Q: The target is a DUF1931 family protein from Campylobacterota, possibly one domain of a longer chain: MAILGYTKLEALFRKAASLDIDKGHAKEITDIIEKKLVDFLIAAERNANLNGRDIIWEADLPITKGLQETIIEFKKLEEEIDVQDVLNYLTTIPPLKYPLAADLEAKLPELTGAILVVMARIMKEIDRESRRVNHELIERAGRIMDLTL
The starting binder is a 63-residue minibinder: SEEEELREENRRYAERVAAEYLRYWRKNGLDTPEKIRRLGELVERYADGEISERELNEEIRAL

Folding the sequences together gives this model.
Amino acid sequence: MAILGYTKLEALFRKAASLDIDKGHAKEITDIIEKKLVDFLIAAERNANLNGRDIIWEADLPITKGLQETIIEFKKLEEEIDVQDVLNYLTTIPPLKYPLAADLEAKLPELTGAILVVMARIMKEIDRESRRVNHELIERAGRIMDLTL
Amino acid sequence: SEEEELREENRRYAERVAAEYLRYWRKNGLDTPEKIRRLGELVERYADGEISERELNEEIRAL
Repeated sequence: MAILGYTKLEALFRKAASLDIDKGHAKEITDIIEKKLVDFLIAAERNANLNGRDIIWEADLPITKGLQETIIEFKKLEEEIDVQDVLNYLTTIPPLKYPLAADLEAKLPELTGAILVVMARIMKEIDRESRRVNHELIERAGRIMDLTL
Repeated sequence: SEEEELREENRRYAERVAAEYLRYWRKNGLDTPEKIRRLGELVERYADGEISERELNEEIRAL
């Protein structure tokens, strides 16, 4: 069960960076987005635990100023990510030790969307002439995201 | 007073924590009347300053 479907992914990449996605590349992209989302949640869990808390709040997410600005940009695209689809994806992986607070769960769609926008714009920075995603762009963008997110 | 304001702030926080645990328990079929009653008692103990935030979470986890 993927965090979002091909149609939504395609629409977001077109709006964010004027990039087309073939259906055969959708899984490679969503795998990276899903991993990054889990990385954020694991980091948030650690932040909560270091402060003596079991419940993971929105404030525990390690959101930089740059990512916050990207969340704003994502909202301007007027594409919605279904919170239930994100939560359903999270049930398919090893559970976090502690519960996610409602305010954090509500943030997941825009966090997911912002991560997608970052990935798309990184691809455009790698190759400004690109109009179609390929495997090399996906892998290079993924490595850059691992260094910066 | 400052003490009364802090106690009320602590109560509001503990009630928020309790609401999140109750939501989690209900989503997973783990809620029972006994857990709910004991959760309420822990909220009061935190609000009264008898236990710390860490102790609150540890006691809830043990329910």
Where does it sit on the target?

A: Its first and third helices cover a patch formed by target residues Asn49 to Trp57 and Pro99 to Glu105. On helix 1, binder Arg16 packs against target Trp57 and forms a salt bridge with Asp103. Glu20 hydrogen-bonds to the backbone of Ala102, and Arg23 forms a salt bridge with Glu105. Tyr21 lies on Ile55, Tyr24 on Pro99, and Lys27 pairs with Glu105. On helix 3, Glu53, Asn57 and Arg61 sit near Arg53 and Asp54. Every pose and effect discussed here comes from a structure prediction model's judgement of the interface, and no experiment has confirmed any of it.

Q: The first candidate is Val17Ser/Glu53Lys, on helices 1 and 3. Could you give me your best estimate of whether it strengthens, weakens or preserves binding to the target?

A: It strengthens binding, by this estimate, and becomes the parent. Val17 has only slight contact with target Ile55 and Trp57, and Ser17 keeps just the Ile55 part. Residue 53 shifts from packing on target Arg53 to packing on Gly52, while binder Tyr21 gains contact with Asp54. These small changes don't clearly explain the gain, and the two replacements can't be separated.

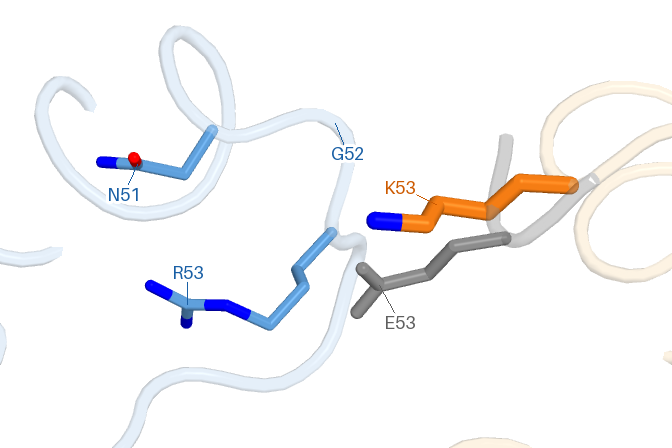
Glu53Lys on the binder, with the old side chain in gray, the new one in orange, and target residues Asn51, Gly52 and Arg53 in blue. Only one of the repeated predictions is pictured each time, with dashes for its possible hydrogen bonds; the discussion ignores those that don't recur across predictions.

Q: Next, Arg16Val/Arg23Leu puts two hydrophobic side chains on helix 1. Is predicted binding gained or reduced?

A: Reduced, and by a large margin, so the parent stays. In the parent, Arg16 packs on target Trp57 and pairs with Asp103, while Arg23 packs on Ala102, pairs with Glu105 and hydrogen-bonds to the backbone of Leu100. The model finds no reliable placement for the new pair. A likely reason is that Val and Leu carry no charge to answer the two target acids.

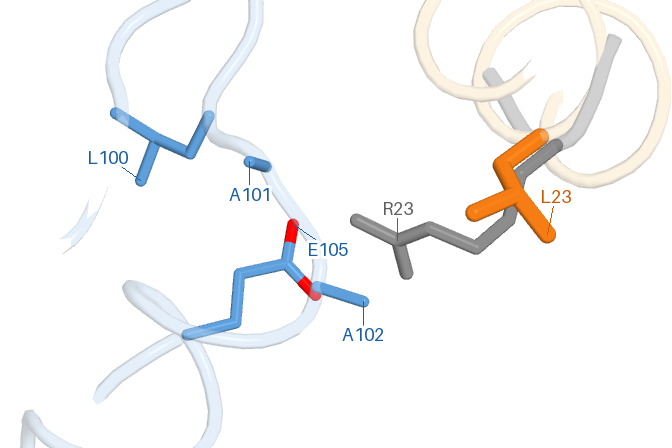
Arg23Leu laid onto the earlier design's pose, near target residues Leu100, Ala101, Ala102 and Glu105.

Q: Lys53Tyr swaps the new helix 3 lysine for an aromatic residue. In the computational model, does it tighten or loosen the complex with the target?

A: It loosens the complex severely, and the parent is kept. Lys53 only packs on target Gly52, and with Tyr53 the model no longer settles on a trustworthy pose. Tyrosine is bulky and uncharged, which may suit this spot poorly, but the loss of one modest contact doesn't account for so large a drop.

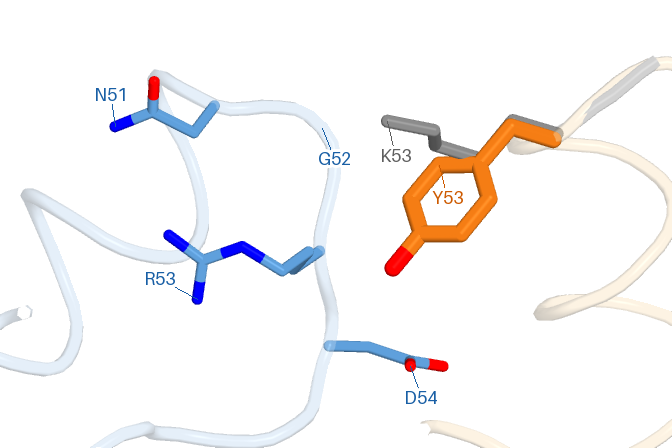
Lys53Tyr laid onto the earlier design's pose, near target residues Asn51, Gly52, Arg53 and Asp54.

Q: Arg16Lys keeps the positive charge at position 16 on a different side chain. Does it strengthen, weaken or preserve binding, by your best estimate?

A: It strengthens binding, by this estimate, and is the new parent. Lys16 still packs on target Trp57 and still pairs with Asp103. Around it, binder Tyr13 exchanges packing on Arg53 for a hydrogen bond to it, and Ser17 now packs on Trp57. Other changes look unhelpful: Lys27 loses its salt bridge with Glu105, Lys53 leaves Gly52, and Glu20 comes close to Asp103, a like charge. The gain may reflect a better overall fit, since the direct contacts of residue 16 are the same.

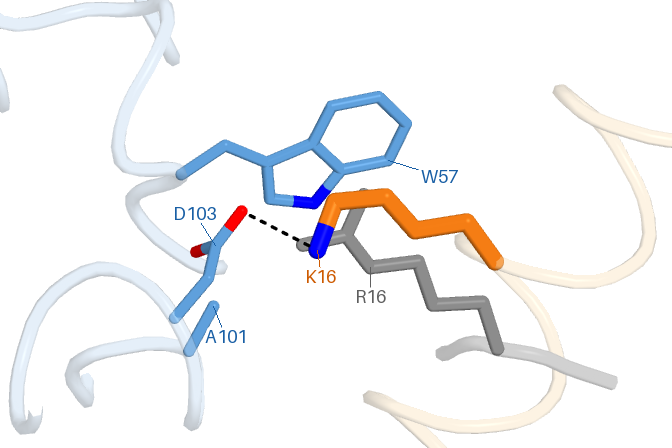
Arg16Lys, near target residues Trp57, Ala101 and Asp103.

Q: Glu20His/Tyr21Leu changes two neighbours in the middle of helix 1. Is predicted binding gained or reduced?

A: Reduced, again by a large margin; the parent is unchanged. Glu20 packs on target Ile55 and Ala101 and hydrogen-bonds to the backbone of Ala102. Tyr21 packs on Ile55 and Asp54 and hydrogen-bonds to Asp54, both to its side chain and to its backbone. No dependable pose survives the double replacement. Leucine can't make a side-chain hydrogen bond, which probably contributes, though the share due to histidine is unknown.

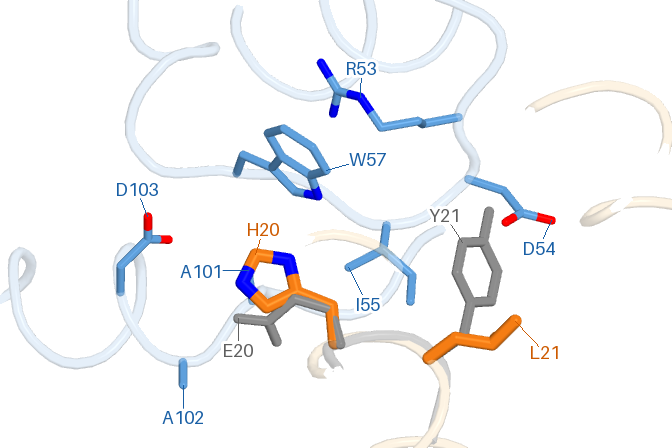
Glu20His and Tyr21Leu laid onto the earlier design's pose, near target residues Arg53, Asp54, Ile55, Trp57, Ala101, Ala102 and Asp103.

Q: Tyr24Glu/Asn57Leu changes one residue on each contacting helix. In the computational model, does it tighten or loosen the complex?

A: It loosens the complex a great deal, so the parent holds. Glu24 still packs on target Pro99 and adds Ile55. Leu57 packs on Gly52 and Arg53, but the hydrogen bond from Asn57 to the backbone of Asn51 is gone. Elsewhere, Tyr13 loses its hydrogen bond to Arg53, and Ser17 its packing on Trp57. The loss of polar contacts is a plausible cause, as leucine can't replace asparagine's hydrogen bond.

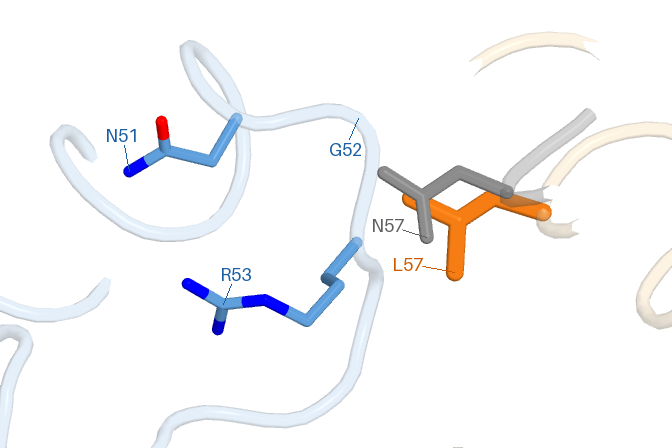
Asn57Leu, near target residues Asn51, Gly52 and Arg53.

Q: Lys16Arg/Arg61Asn restores arginine at 16 and shortens the side chain at 61. What is your best estimate: does it strengthen, weaken or preserve binding?

A: It weakens binding substantially, by this estimate, and isn't carried forward. Lys16 holds target Trp57 and Asp103; Arg61 packs on Gly52 and Asp54 and hydrogen-bonds to the backbone of Gly52. With both changed, neither residue has a reliably modelled position. Arg61Asn removes a positive charge near Asp54, which may hurt, but this pair alone can't show which replacement matters more.

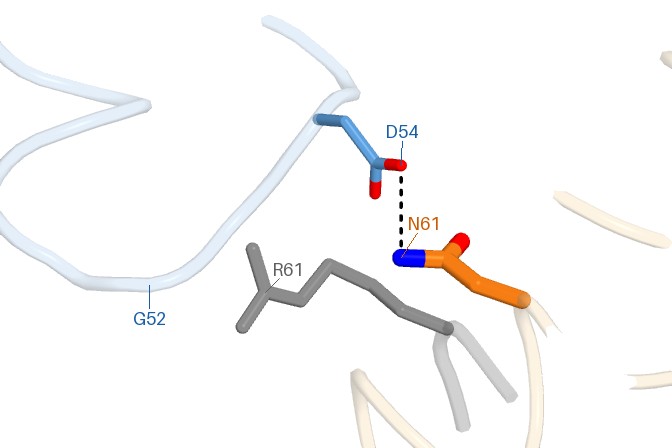
Arg61Asn, near target residues Gly52 and Asp54.

Q: Lys27Tyr sits towards the end of helix 1's contact surface. Is predicted binding gained or reduced with it?

A: Reduced, by a wide margin, so the parent remains. Lys27 has only a faint contact with target Glu105, and Tyr27 has no lasting contact with the target at all. Tyr21 also loses its packing on Asp54. Losing a positive charge near Glu105 fits the direction of the result, but hardly its size.

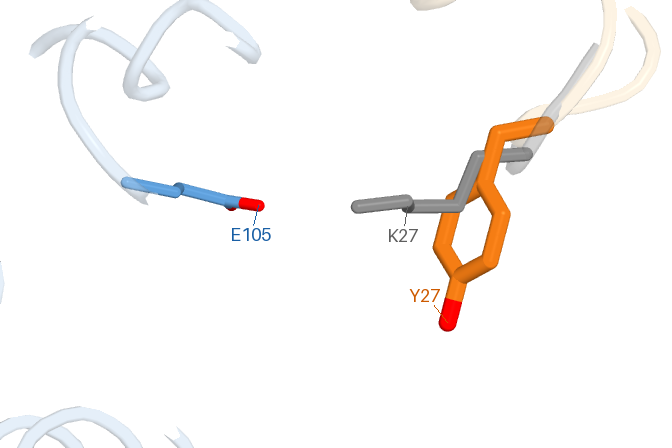
Lys27Tyr, near target residue Glu105.

Q: Arg61Asn now comes by itself. In the computational model, does it tighten or loosen the complex with the target?

A: It loosens the complex markedly, and the parent stands. Asn61 keeps the hydrogen bond to the backbone of target Gly52 but loses the packing on Gly52 and Asp54. The shorter, neutral side chain probably covers less of this loop and gives up a charge that suits Asp54.

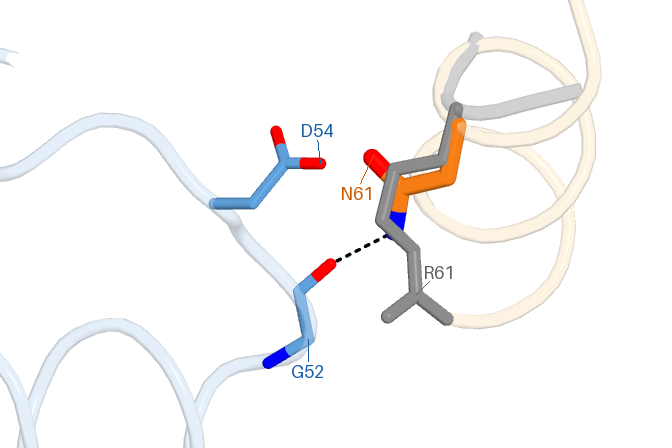
Arg61Asn as a single replacement, near target residues Gly52 and Asp54.

Q: Lys16Arg/Tyr21Val changes two helix 1 contacts together. Does it strengthen, weaken or preserve binding, on your best estimate?

A: It weakens binding heavily, by this estimate, leaving the parent in place. Lys16 serves target Trp57 and Asp103, while Tyr21 packs on Ile55 and Asp54 and hydrogen-bonds to Asp54. The model gives no firm pose for the pair. Valine is smaller and can't make tyrosine's side-chain hydrogen bond, a likely part of the loss.

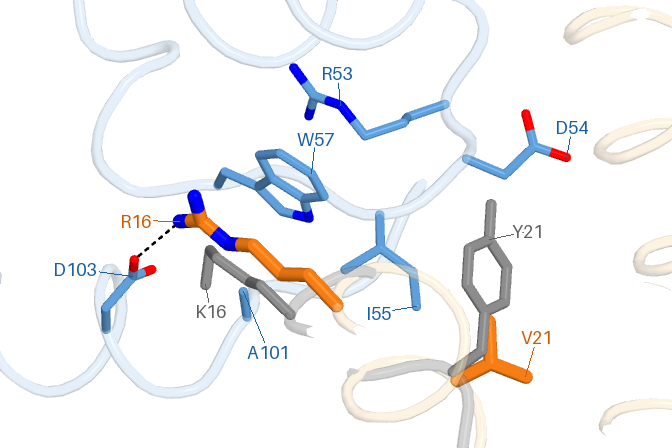
Lys16Arg and Tyr21Val, near target residues Arg53, Asp54, Ile55, Trp57, Ala101 and Asp103.

Q: Asn57Thr/Arg61Asn pairs the earlier change at 61 with a new one at 57. Is predicted binding gained or reduced?

A: Gained, and this pair becomes the parent. Thr57 hydrogen-bonds to the backbone of target Gly52, where Asn57 had reached the backbone of Asn51. Asn61 now hydrogen-bonds to Asp54. Binder Arg54 also joins in, packing on Gly52 and hydrogen-bonding to the backbone of Asn49, and Tyr13 packs on Arg53. In exchange, Tyr21 loses some contact with Asp54 and Tyr24 leaves Pro99. Since Arg61Asn alone is predicted to be harmful, its value seems to depend on its partner, perhaps because two small polar residues share the loop well.

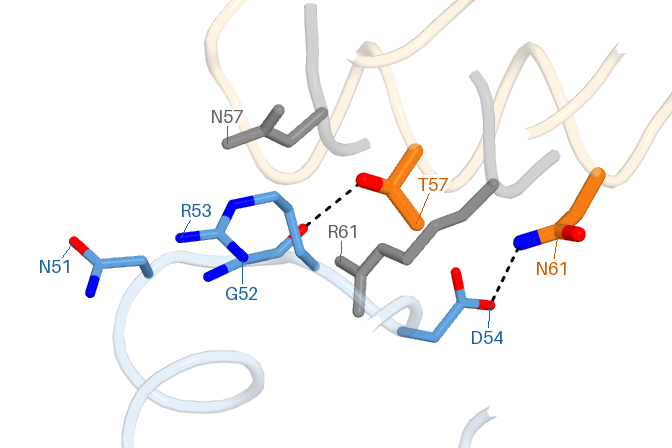
Asn57Thr and Arg61Asn, near target residues Asn51, Gly52, Arg53 and Asp54.

Q: Tyr21Pro/Thr57Ser touches both helices. In the computational model, does it tighten or loosen the complex?

A: It loosens the complex drastically, and the parent is retained. Tyr21 hydrogen-bonds to target Asp54 and packs on Ile55; Thr57 hydrogen-bonds to the backbone of Gly52. Neither replacement is confidently placed. Proline tends to disrupt a helix, so Tyr21Pro is a likely culprit, but the effect of Ser57 remains untested on its own.

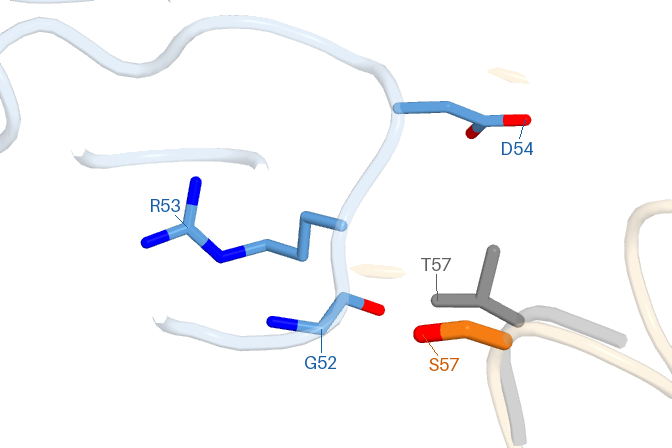
Thr57Ser laid onto the earlier design's pose, near target residues Gly52, Arg53 and Asp54.

Q: Tyr13Asp/Lys53Leu removes an aromatic from helix 1 and a charge from helix 3. Would you estimate that it strengthens, weakens or preserves binding?

A: It weakens binding strongly, by this estimate, so the parent is unchanged. Tyr13 packs on target Arg53 and Trp57 and hydrogen-bonds to Arg53, whereas Lys53 only grazes Asn51 and Gly52. The model can't place the new pair with confidence. Aspartate could attract Arg53 but lacks the aromatic surface tyrosine offers Trp57, which may be the larger loss.

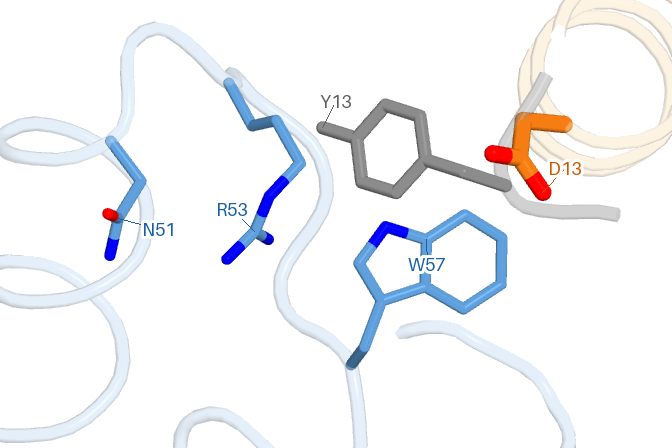
Tyr13Asp, near target residues Asn51, Arg53 and Trp57.

Q: Glu20Thr tests a smaller, neutral side chain on helix 1. Is predicted binding gained or reduced?

A: Reduced, by a large step, and the parent stays. Glu20 packs on target Ile55 and Ala101 and hydrogen-bonds to the backbone of Ala102, despite sitting close to the like-charged Asp103. Thr20 yields no convincing pose. Relieving that repulsion evidently isn't enough in the model; threonine's shorter reach may cost the hydrogen bond.

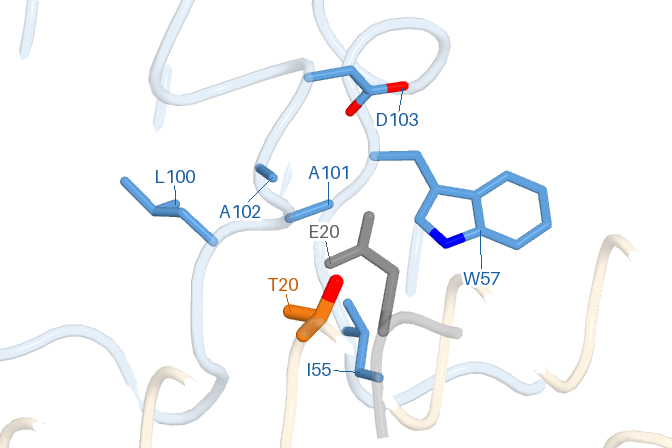
Glu20Thr, near target residues Ile55, Trp57, Leu100, Ala101, Ala102 and Asp103.

Q: Glu20Trp goes the other way, to a large aromatic. In the computational model, does it tighten or loosen the complex?

A: It loosens the complex, again severely, and the parent is kept. The same Glu20 contacts are at stake, and Trp20 has no well-defined pose. Tryptophan's bulk probably fits badly where a slimmer acidic side chain sits against Ile55 and Ala101.

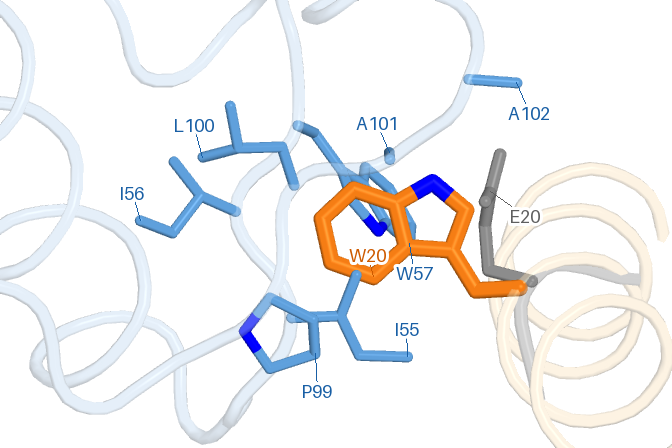
Glu20Trp laid onto the earlier design's pose, near target residues Ile55, Ile56, Trp57, Pro99, Leu100, Ala101 and Ala102.

Q: Lys16Arg now stands alone. What is your best estimate: does it strengthen, weaken or preserve binding?

A: It weakens binding considerably, by this estimate, and the parent remains. Yet Arg16 packs on target Trp57 and pairs with Asp103, just as Lys16 does. Tyr24 even regains Pro99, and Glu20 moves away from Asp103. The contacts don't explain this result.

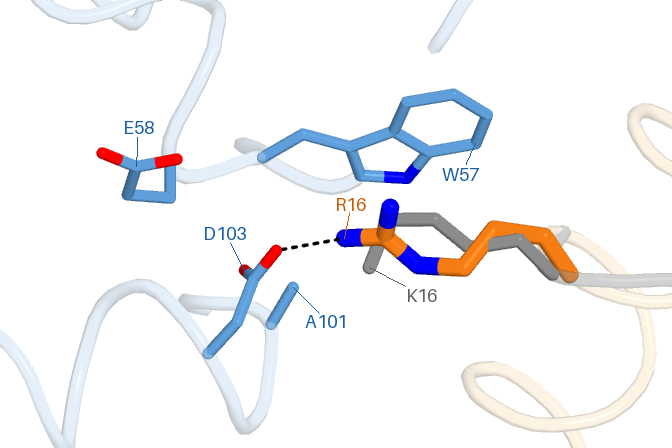
Lys16Arg as a single replacement, near target residues Trp57, Glu58, Ala101 and Asp103.

Q: Tyr21Val also comes alone. Is predicted binding gained or reduced?

A: Reduced, and greatly, so the parent holds. Tyr21 hydrogen-bonds to target Asp54 and packs on Ile55; Val21 keeps only a light touch on Ile55. The loss fits valine's smaller size and lack of a polar group.

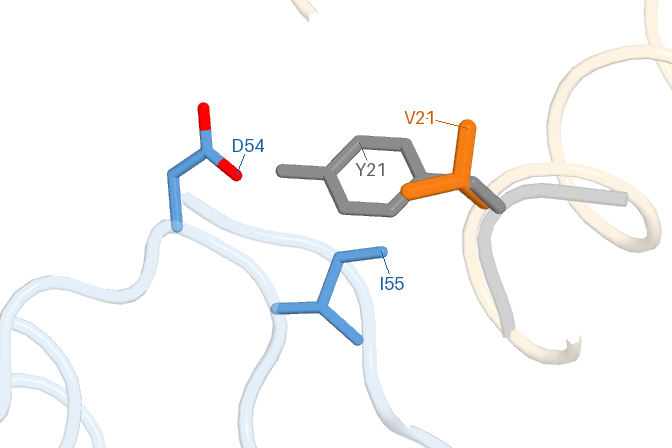
Tyr21Val, near target residues Asp54 and Ile55.

Q: Tyr13Lys/Arg23Met changes both ends of the helix 1 contact. In the computational model, does it tighten or loosen the complex?

A: It loosens the complex badly, and the parent is unchanged. Tyr13 serves target Arg53 and Trp57, and Arg23 packs on Ala102 and pairs with Glu105. Neither new side chain has a credible position. Charge offers a likely reason: Lys13 would face the like-charged Arg53, and Met23 can't pair with Glu105.

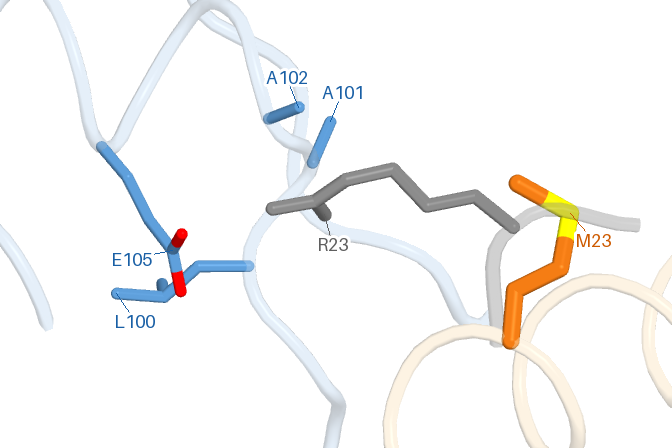
Arg23Met, near target residues Leu100, Ala101, Ala102 and Glu105.

Q: Arg23Lys/Arg54Thr keeps a charge at 23 but removes one at 54. Would you estimate that it strengthens, weakens or preserves binding?

A: It weakens binding sharply, by this estimate, and the parent stands. Arg23 packs on target Ala102 and pairs with Glu105; Arg54 packs on Gly52 and hydrogen-bonds to the backbone of Asn49. The model loses a secure pose for both. Threonine is much shorter than arginine and may not reach Asn49, but the part played by Lys23 can't be isolated.

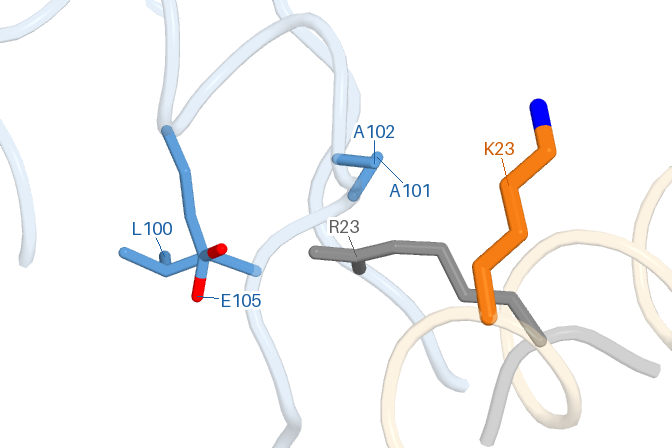
Arg23Lys, near target residues Leu100, Ala101, Ala102 and Glu105.

Q: Which design is the overall best, then?

A: It is the parent carrying Val17Ser, Glu53Lys, Arg16Lys, Asn57Thr and Arg61Asn, predicted to be far better than the starting design, with a confidently modelled interface: SEEEELREENRRYAEKSAAEYLRYWRKNGLDTPEKIRRLGELVERYADGEISKRELTEEINAL

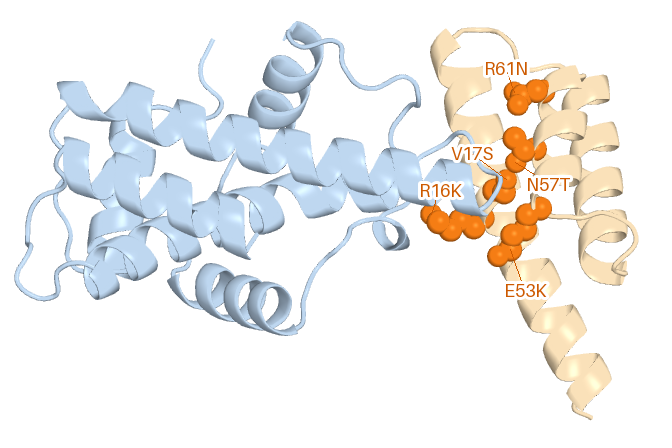
The whole final complex, with the target in pale blue, the binder in pale orange, and the side chains that differ from the start as orange spheres.

Q: What does this target want from a binder?

A: The predictions favor a helix 1 that matches both the charges and the greasy surface of the site. Position 16 needs a positive charge for target Asp103 and contact with Trp57; lysine is preferred to arginine, for reasons the contacts don't show. Position 20 favors glutamate, which reaches the backbone of Ala102, and both threonine and tryptophan fail there individually. Position 21 needs tyrosine's combination of aromatic surface for Ile55 and polarity for Asp54, so valine is a poor substitute.

Arginine at 23, facing Glu105, and tyrosine at 13, facing Arg53 and Trp57, also look valuable, but their replacements were only tried in pairs. Lysine at 27 is worth keeping over tyrosine, even though its contact is faint.

On helix 3, the loop around Gly52 and Asp54 favors small polar side chains at 57 and 61 as a matched set: threonine with asparagine. Asparagine at 61 without threonine at 57 is predicted to hurt. Arginine at 54 appears to help by reaching the backbone of Asn49, and lysine at 53 is favored over tyrosine. The main things to avoid are trading charged or hydrogen-bonding side chains for hydrophobic ones, putting bulk at 20 or 53, and placing proline within helix 1, though that last warning rests on a paired replacement.